# Mutating a minibinder against [Ribosomal protein bS18]-alanine N-acetyltransferase

Target, bacterial [Ribosomal protein bS18]-alanine N-acetyltransferase: MSEKVEKINQEEIKIRQALETDLEKIHKIENLSFEKPWSKNLLLYSIKSGEMFVAEIAGEVRGYICFSRVLDEVHIENIAVEPEWRGKGIGFQLLKFAIESNKNCDFFLEVRPSNHPAITLYRKLGFIMIGRRKRYYGDEDAIIMIRRKKEE

Starting binder: MSKDGGIELRVVEHDGRRYAVIVKDHRGPREVVQVRVLDGDRNIFRLNVVRRPDDPDERNREAFELIERAVRSLPPPLRDAALAAARRVLFERR

The two are predicted to dock like this:
Amino acid sequence: MSEKVEKINQEEIKIRQALETDLEKIHKIENLSFEKPWSKNLLLYSIKSGEMFVAEIAGEVRGYICFSRVLDEVHIENIAVEPEWRGKGIGFQLLKFAIESNKNCDFFLEVRPSNHPAITLYRKLGFIMIGRRKRYYGDEDAIIMIRRKKEE
Amino acid sequence: MSKDGGIELRVVEHDGRRYAVIVKDHRGPREVVQVRVLDGDRNIFRLNVVRRPDDPDERNREAFELIERAVRSLPPPLRDAALAAARRVLFERR
């Protein structure tokens, strides 16, 4: 897979497939980012299955995305950016990578209604709200967002 | 963003090898349940079940029956793990 390179404050965002050697850093970011993080084993096997990609800046992992394709649908299952690196376009580049890697697919995700920064990001990439799942997060409903594939 | 509802992972050791059984409930328009078995990083089993009809109880039961038949060819520890993971995804975690 070709590397995608994008600059941020004179440093390049390099997106590549995650390796098992990334596991400890991914796990750290996961625990810093979520109240109910994925288990270390789920992260490991998402890496092994080829569904996990990382964003590197200056040789260090600063974010990741996990997505899986089933039929003509891609589901964004996890995305996170190291807290101190948020607001610098890393999440945008991770999502853009997933979209460009799967041009003939619709994209689906769930997001907390209270996660306004994430919802803003998804809207910039063409996601729209299509429904809700009651108590999906236990303490909140999930907003379901879709990005439909483009036609010629 | 991070949510493992609808994903169930079980790690199984069998004959000195470590396997991962992963069941995912993809609730897009097609409502697909996916079952995978990994031997290390190699996929050795994959099943996608499209859930129909629209009755929630009936469609999950039908999906489970299809999974049950498909996994009969797996070694018993992997089959048992796949069924346990599928049961949790289809009937216990919504």

Every structure and effect on binding described here was computed, not measured in an experiment.

## The strands and their connecting loops

Trial 1 made the binder mutations L9Y + R27Q + V50H. L9 had packed on target N41, L42 and Y45, R27 lay against target R133 with a backbone hydrogen bond, and V50 grazed target L71. The predicted hold on the target was far looser. No reliable pose emerged, leaving the cause unclear.

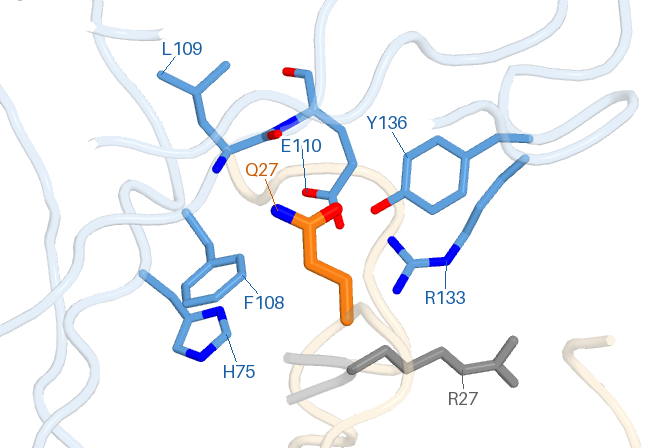
R27Q overlaid on the earlier pose near target F108, E110 and R133, with the old side chain gray, the new one orange and target residues blue. The close-ups each come from a single predicted structure, whose polar contacts are dashed; the discussion ignores those that don't recur across predictions.

Trial 2 tried V11I + V32I + D41W, at residues resting on target Y45, V70 and K48 respectively. Predicted binding was far down against the parent sequence, still the starting design. I11 left Y45, I32 added target L71, and W41 stayed on K48. Losing the Y45 contact may have mattered, although binder I22 picked one up.

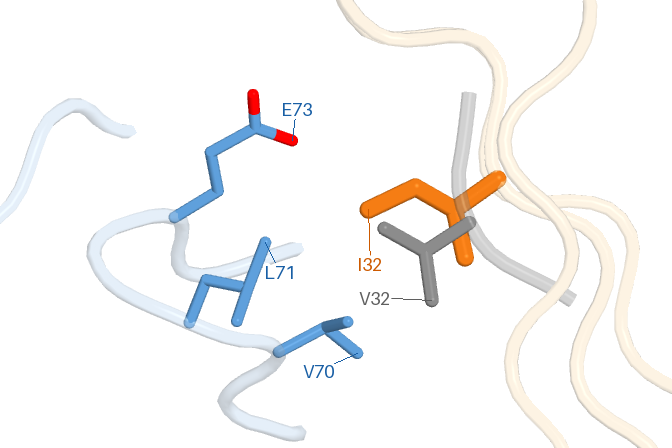
V32I beside target V70, L71 and E73.

Trial 3 combined K24P + N48W + V50N. K24 had formed salt bridges with target E51 and E77, N48 packed on target V70, and V50 brushed target L71. Computed binding fell sharply, with no trustworthy pose. Proline removes the charge and suits a strand poorly, but the other mutations could also have been responsible.

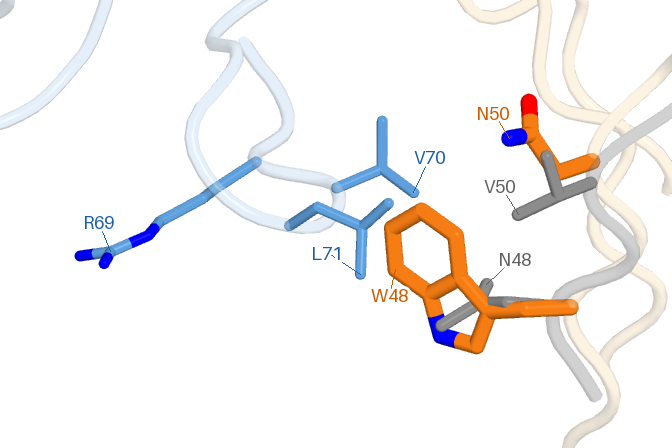
N48W + V50N overlaid on the earlier pose near target R69, V70 and L71.

Trial 4 was G5V + K24R + R30H. G5 had skimmed target Y136, K24 bridged target E51 and E77, and R30 touched target L71 and E73 and paired with D72. Predicted binding was far worse than that of the parent sequence. V5 gained contact with Y136, but R24 lost E77 and H30 kept only E73. The lost charge pairs probably outweighed the gain.

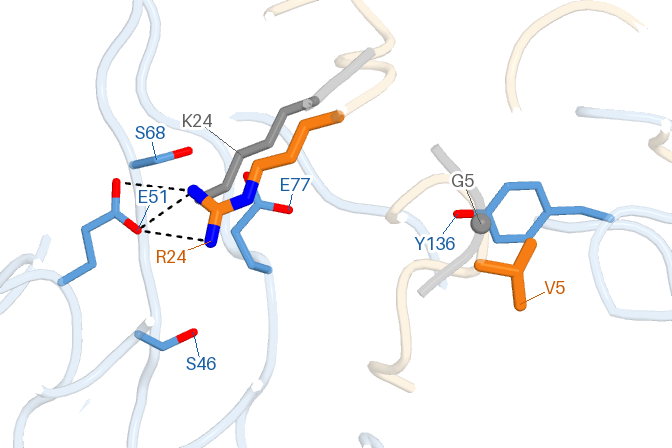
K24R + G5V with target E51, E77 and Y136.

In trial 5, G40Q was grafted into a binder loop that only grazed target Y45 and K48. It loosened the modelled grip. Glutamine made no firmer contact, so the interface offers no explanation; the loop may have needed glycine's backbone freedom.

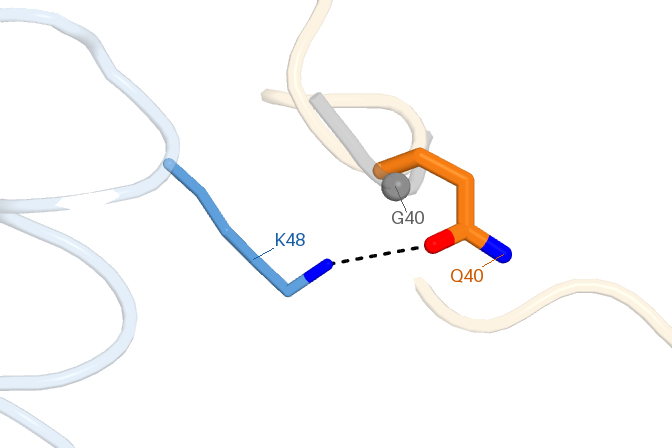
G40Q near target K48.

Trial 6 made one change, L9I, where leucine had packed on target N41, L42 and Y45. The predicted hold was neither tighter nor looser, and the parent sequence stayed. Isoleucine kept the same partners, suggesting that either aliphatic shape fits this patch.

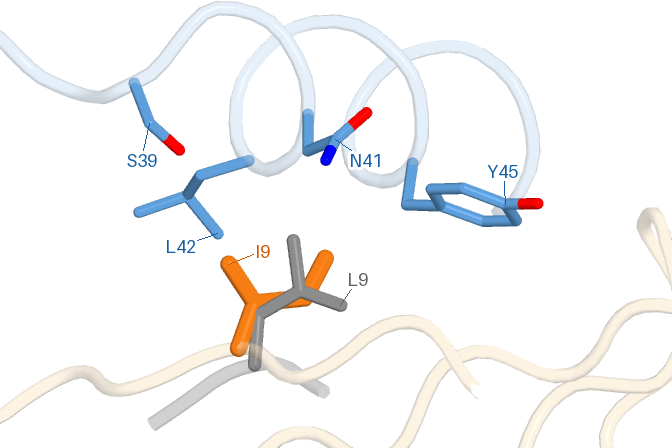
L9I against target N41, L42 and Y45.

## The N-terminal loop and second strand

Trial 7 introduced D4R + R18E + H26L. D4 had packed on target L42, R18 brushed target Y45, and H26 sat on target V70 and H75. Predicted binding was up, and this became the parent sequence.

R4 formed a salt bridge with target E110 and backbone hydrogen bonds with target W38 and E77. E18 hydrogen-bonded to Y45, while L26 kept histidine's partners and added a backbone hydrogen bond to H75. Binder M1 and S2 also engaged the target, S2 bonding backbone to backbone with I79. A positive residue plausibly suits these glutamates better than aspartate, but no mutation was tested alone.

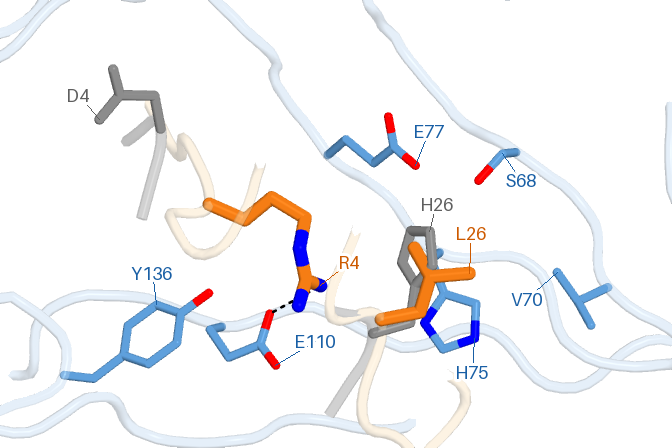
D4R + H26L near target V70, H75, E77 and E110, with the old binder overlaid on the new pose.

Trial 8 tested A20G, removing a methyl group that had packed on target Y45. Computed binding went up, and the mutation was carried forward. G20 hardly reached Y45, but binder V11 now packed on both target N41 and Y45. The extra room may have let the neighboring strand settle closer.

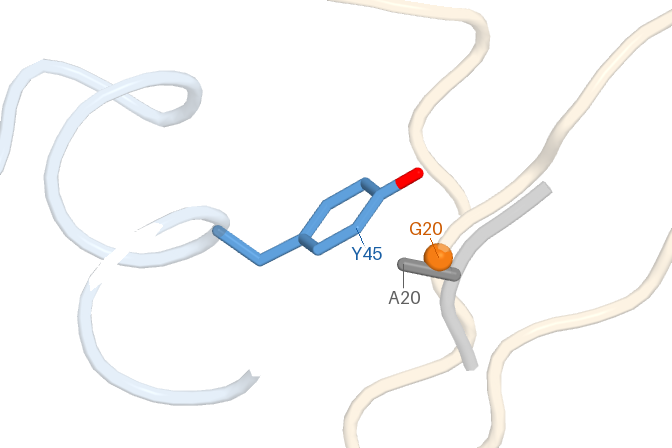
A20G beside target Y45.

Trial 9 tried G5R, at a glycine whose backbone hydrogen-bonded to target Y136. Predicted binding was on par with the parent sequence, which was retained. R5 kept that bond, added another and packed on target Y136 and Y137. The cost of ordering a long side chain may have offset these gains.

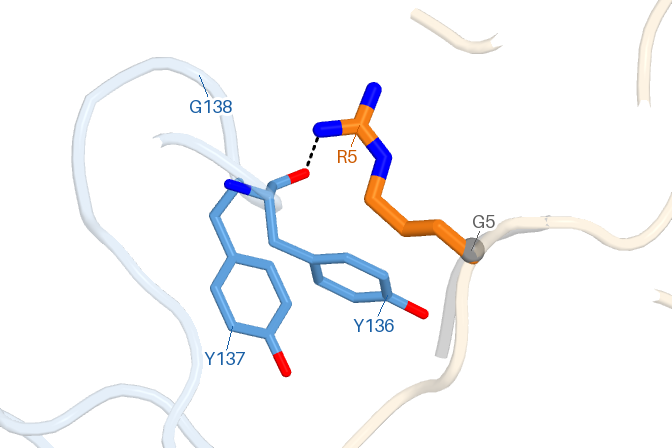
G5R near target Y136, Y137 and G138.

Trial 10 grafted on K3E + Y19W + G28A. K3 had packed on target F34, P37, W38 and N78 and hydrogen-bonded to K36 and Y137. Y19 only grazed target Y45, and G28 target E73, H75 and F108. The modelled grip loosened. E3 moved to target S39 and L42, while W19 and A28 stayed peripheral. Giving up lysine's contacts may have hurt, as may binder L26 slipping off target V70.

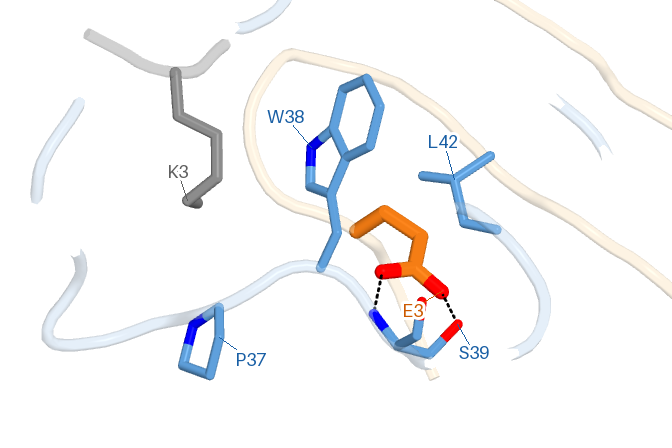
K3E near target P37, W38, S39 and L42, with the old binder overlaid on the new pose.

## The central loop and nearby positions

Trial 11 changed P29V + P56E + L66R. P29 had packed on target F108, while the other two sat in the binder's helix without steady target contact. The predicted hold was tighter, making this the parent sequence. V29 traded F108 for a backbone hydrogen bond to target E73. Replacing proline frees a backbone NH and relaxes the loop, which might explain it. E56 and R66 stayed off the interface, though indirect effects remain possible.

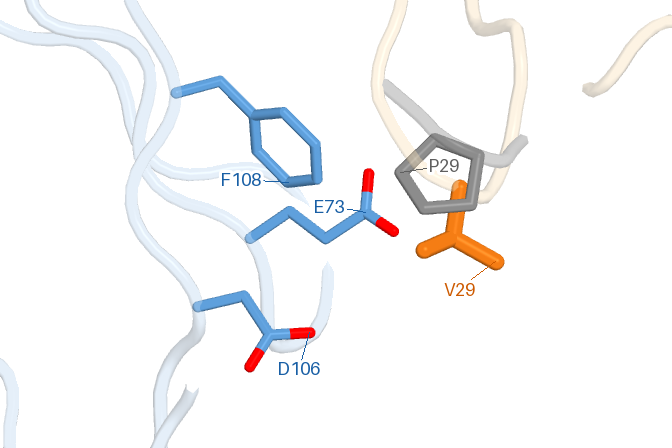
P29V near target E73, D106 and F108.

Trial 12 put in K3I + G28Y + V32L. K3 by then only brushed target W38, E77 and Y136, G28 skimmed target E73, H75 and F108, and V32 packed on target V70. Predicted binding was far down. I3 engaged E77, Y28 reached target F108, E110 and I144, and L32 stayed on V70. However, binder K24 lost its hydrogen bond to target S68 and L26 left V70, so the added bulk may have displaced existing contacts.

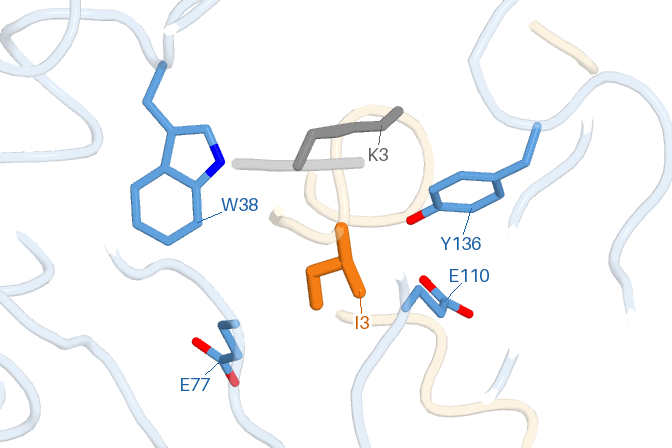
K3I near target W38, E77, E110 and Y136.

## Charged side chains across the interface

Trial 13 isolated D41W, where aspartate had rested against target K48. Computed binding went down. Tryptophan scarcely touched K48, and the binder's N-terminal contacts rearranged. Since W41 did pack there in trial 2, losing the negative charge beside lysine is an explanation that better fits both trials.

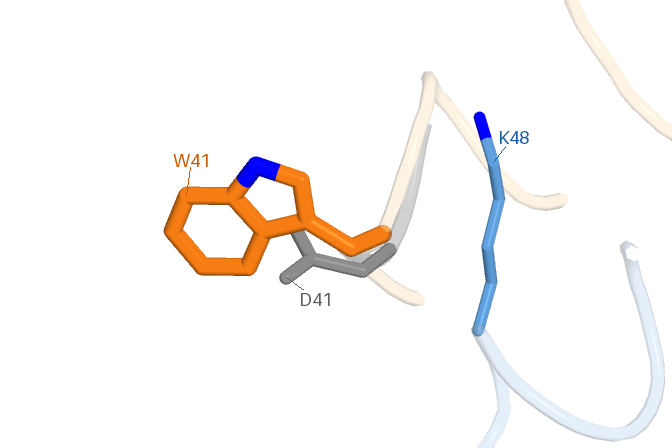
D41W beside target K48.

Trial 14 tested K24R alone. Lysine had bridged target E51 and E77, packed on E77 and hydrogen-bonded to target S68. Predicted binding was far worse than that of the parent sequence. Arginine kept both salt bridges but lost the S68 bond and, as in trial 4, the E77 packing. Charge alone was apparently insufficient, and lysine's compact tip probably fits better than a broad guanidinium group.

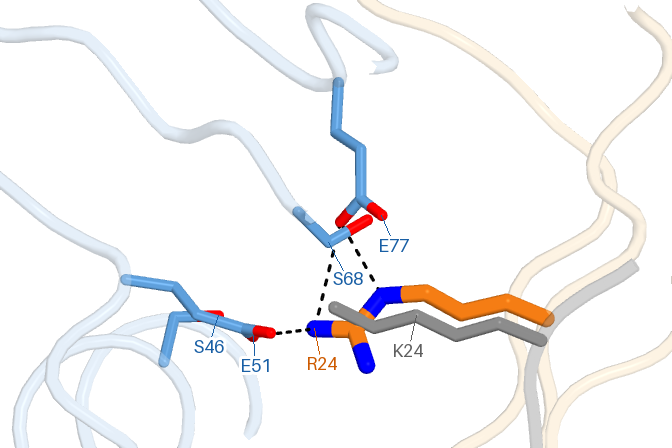
K24R among target E51, S68 and E77.

Trial 15 grafted on I7L + V11L + R30K. I7 had packed on target W38, L42 and E77, and V11 on target N41 and Y45. R30 touched target L71 and formed salt bridges with D72 and E73. The modelled grip loosened. L11 kept its partners, but L7 lost E77, and K30 lost both salt bridges. Arginine's reach may be needed here, though this mutation was not isolated.

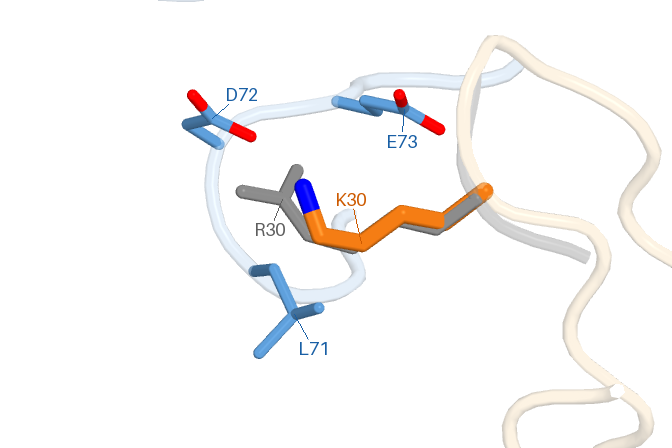
R30K beside target L71, D72 and E73.

Trial 16 changed only R27W, at an arginine packed against target R133 despite their like charges. The predicted hold was looser. Tryptophan kept that packing and hydrogen-bonded to target E110, so local contacts do not explain the decline. Elsewhere, binder M1 lost its backbone bond to target I79, and S2 and R4 left target F34 and Y136, which may have been the cost.

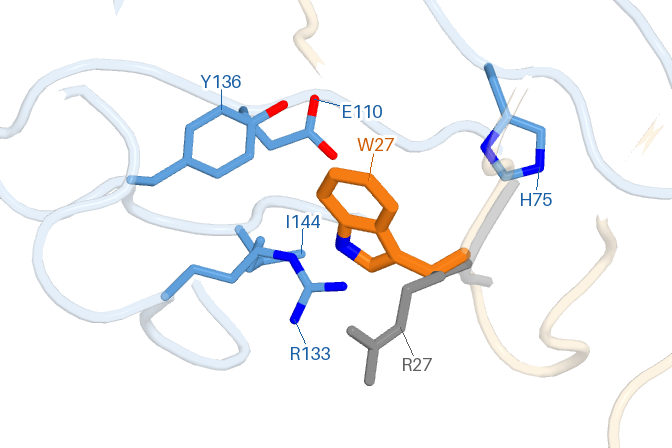
R27W near target H75, E110, R133 and Y136.

Trial 17 combined K3Y + R30H + L38K. K3 had grazed target W38, E77 and Y136, R30 paired with target D72 and E73, and L38 packed on target Y45 and S49. Predicted binding was far down. The pose shifted, Y3 made only glancing contact, H30 lost the salt bridges and K38 left S49. The weakened hold on the acidic loop likely contributed, echoing trial 4.

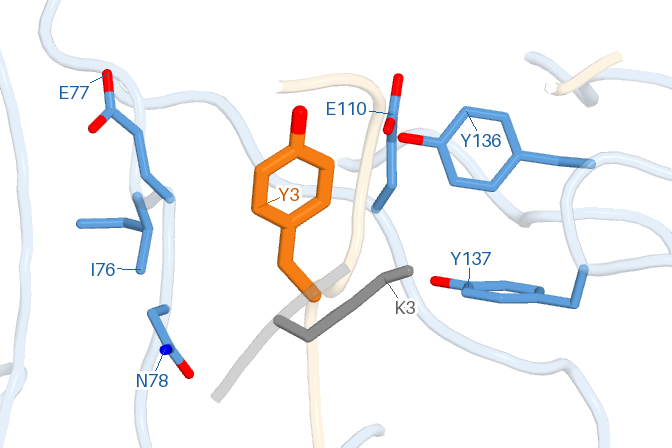
K3Y near target E77, Y136 and Y137, with the old binder overlaid on the new pose.

## The whole interface

The best design came from trial 11 and carried D4R + R18E + A20G + H26L + P29V + P56E + L66R. It had a confidently modelled interface and far better predicted binding than the start.

Final binder: MSKRGGIELRVVEHDGREYGVIVKDLRGVREVVQVRVLDGDRNIFRLNVVRRPDDEDERNREAFERIERAVRSLPPPLRDAALAAARRVLFERR

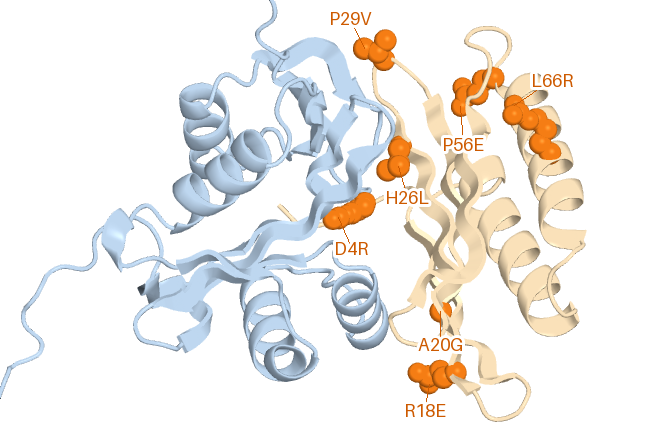
The final complex, with the target pale blue, the binder pale orange and the side chains that differ from the start as orange spheres.

The predictions favor aliphatic side chains at binder positions 7, 9, 11 and 38 against the target surface around W38, L42 and Y45. Leucine or isoleucine served at 9, with glycine at 20 leaving room and E18 hydrogen-bonding to Y45. Binder L26 and V32 covered target V70.

For the target's charged patches, they favor binder lysine at 24 against E51, S68 and E77, aspartate at 41 beside K48, and probably arginine at 30 against D72 and E73. Backbone hydrogen bonds from binder M1, G5 and V29 to target I79, Y136 and E73 also supported the final model. R4 belonged to an improving set, though it ended up on target Y136 without its E110 salt bridge.

The predictions argue against arginine at 24, tryptophan at 27 or 41, and glutamine at 40. Additional contacts or a conserved charge did not reliably help, especially when established contacts were lost in exchange.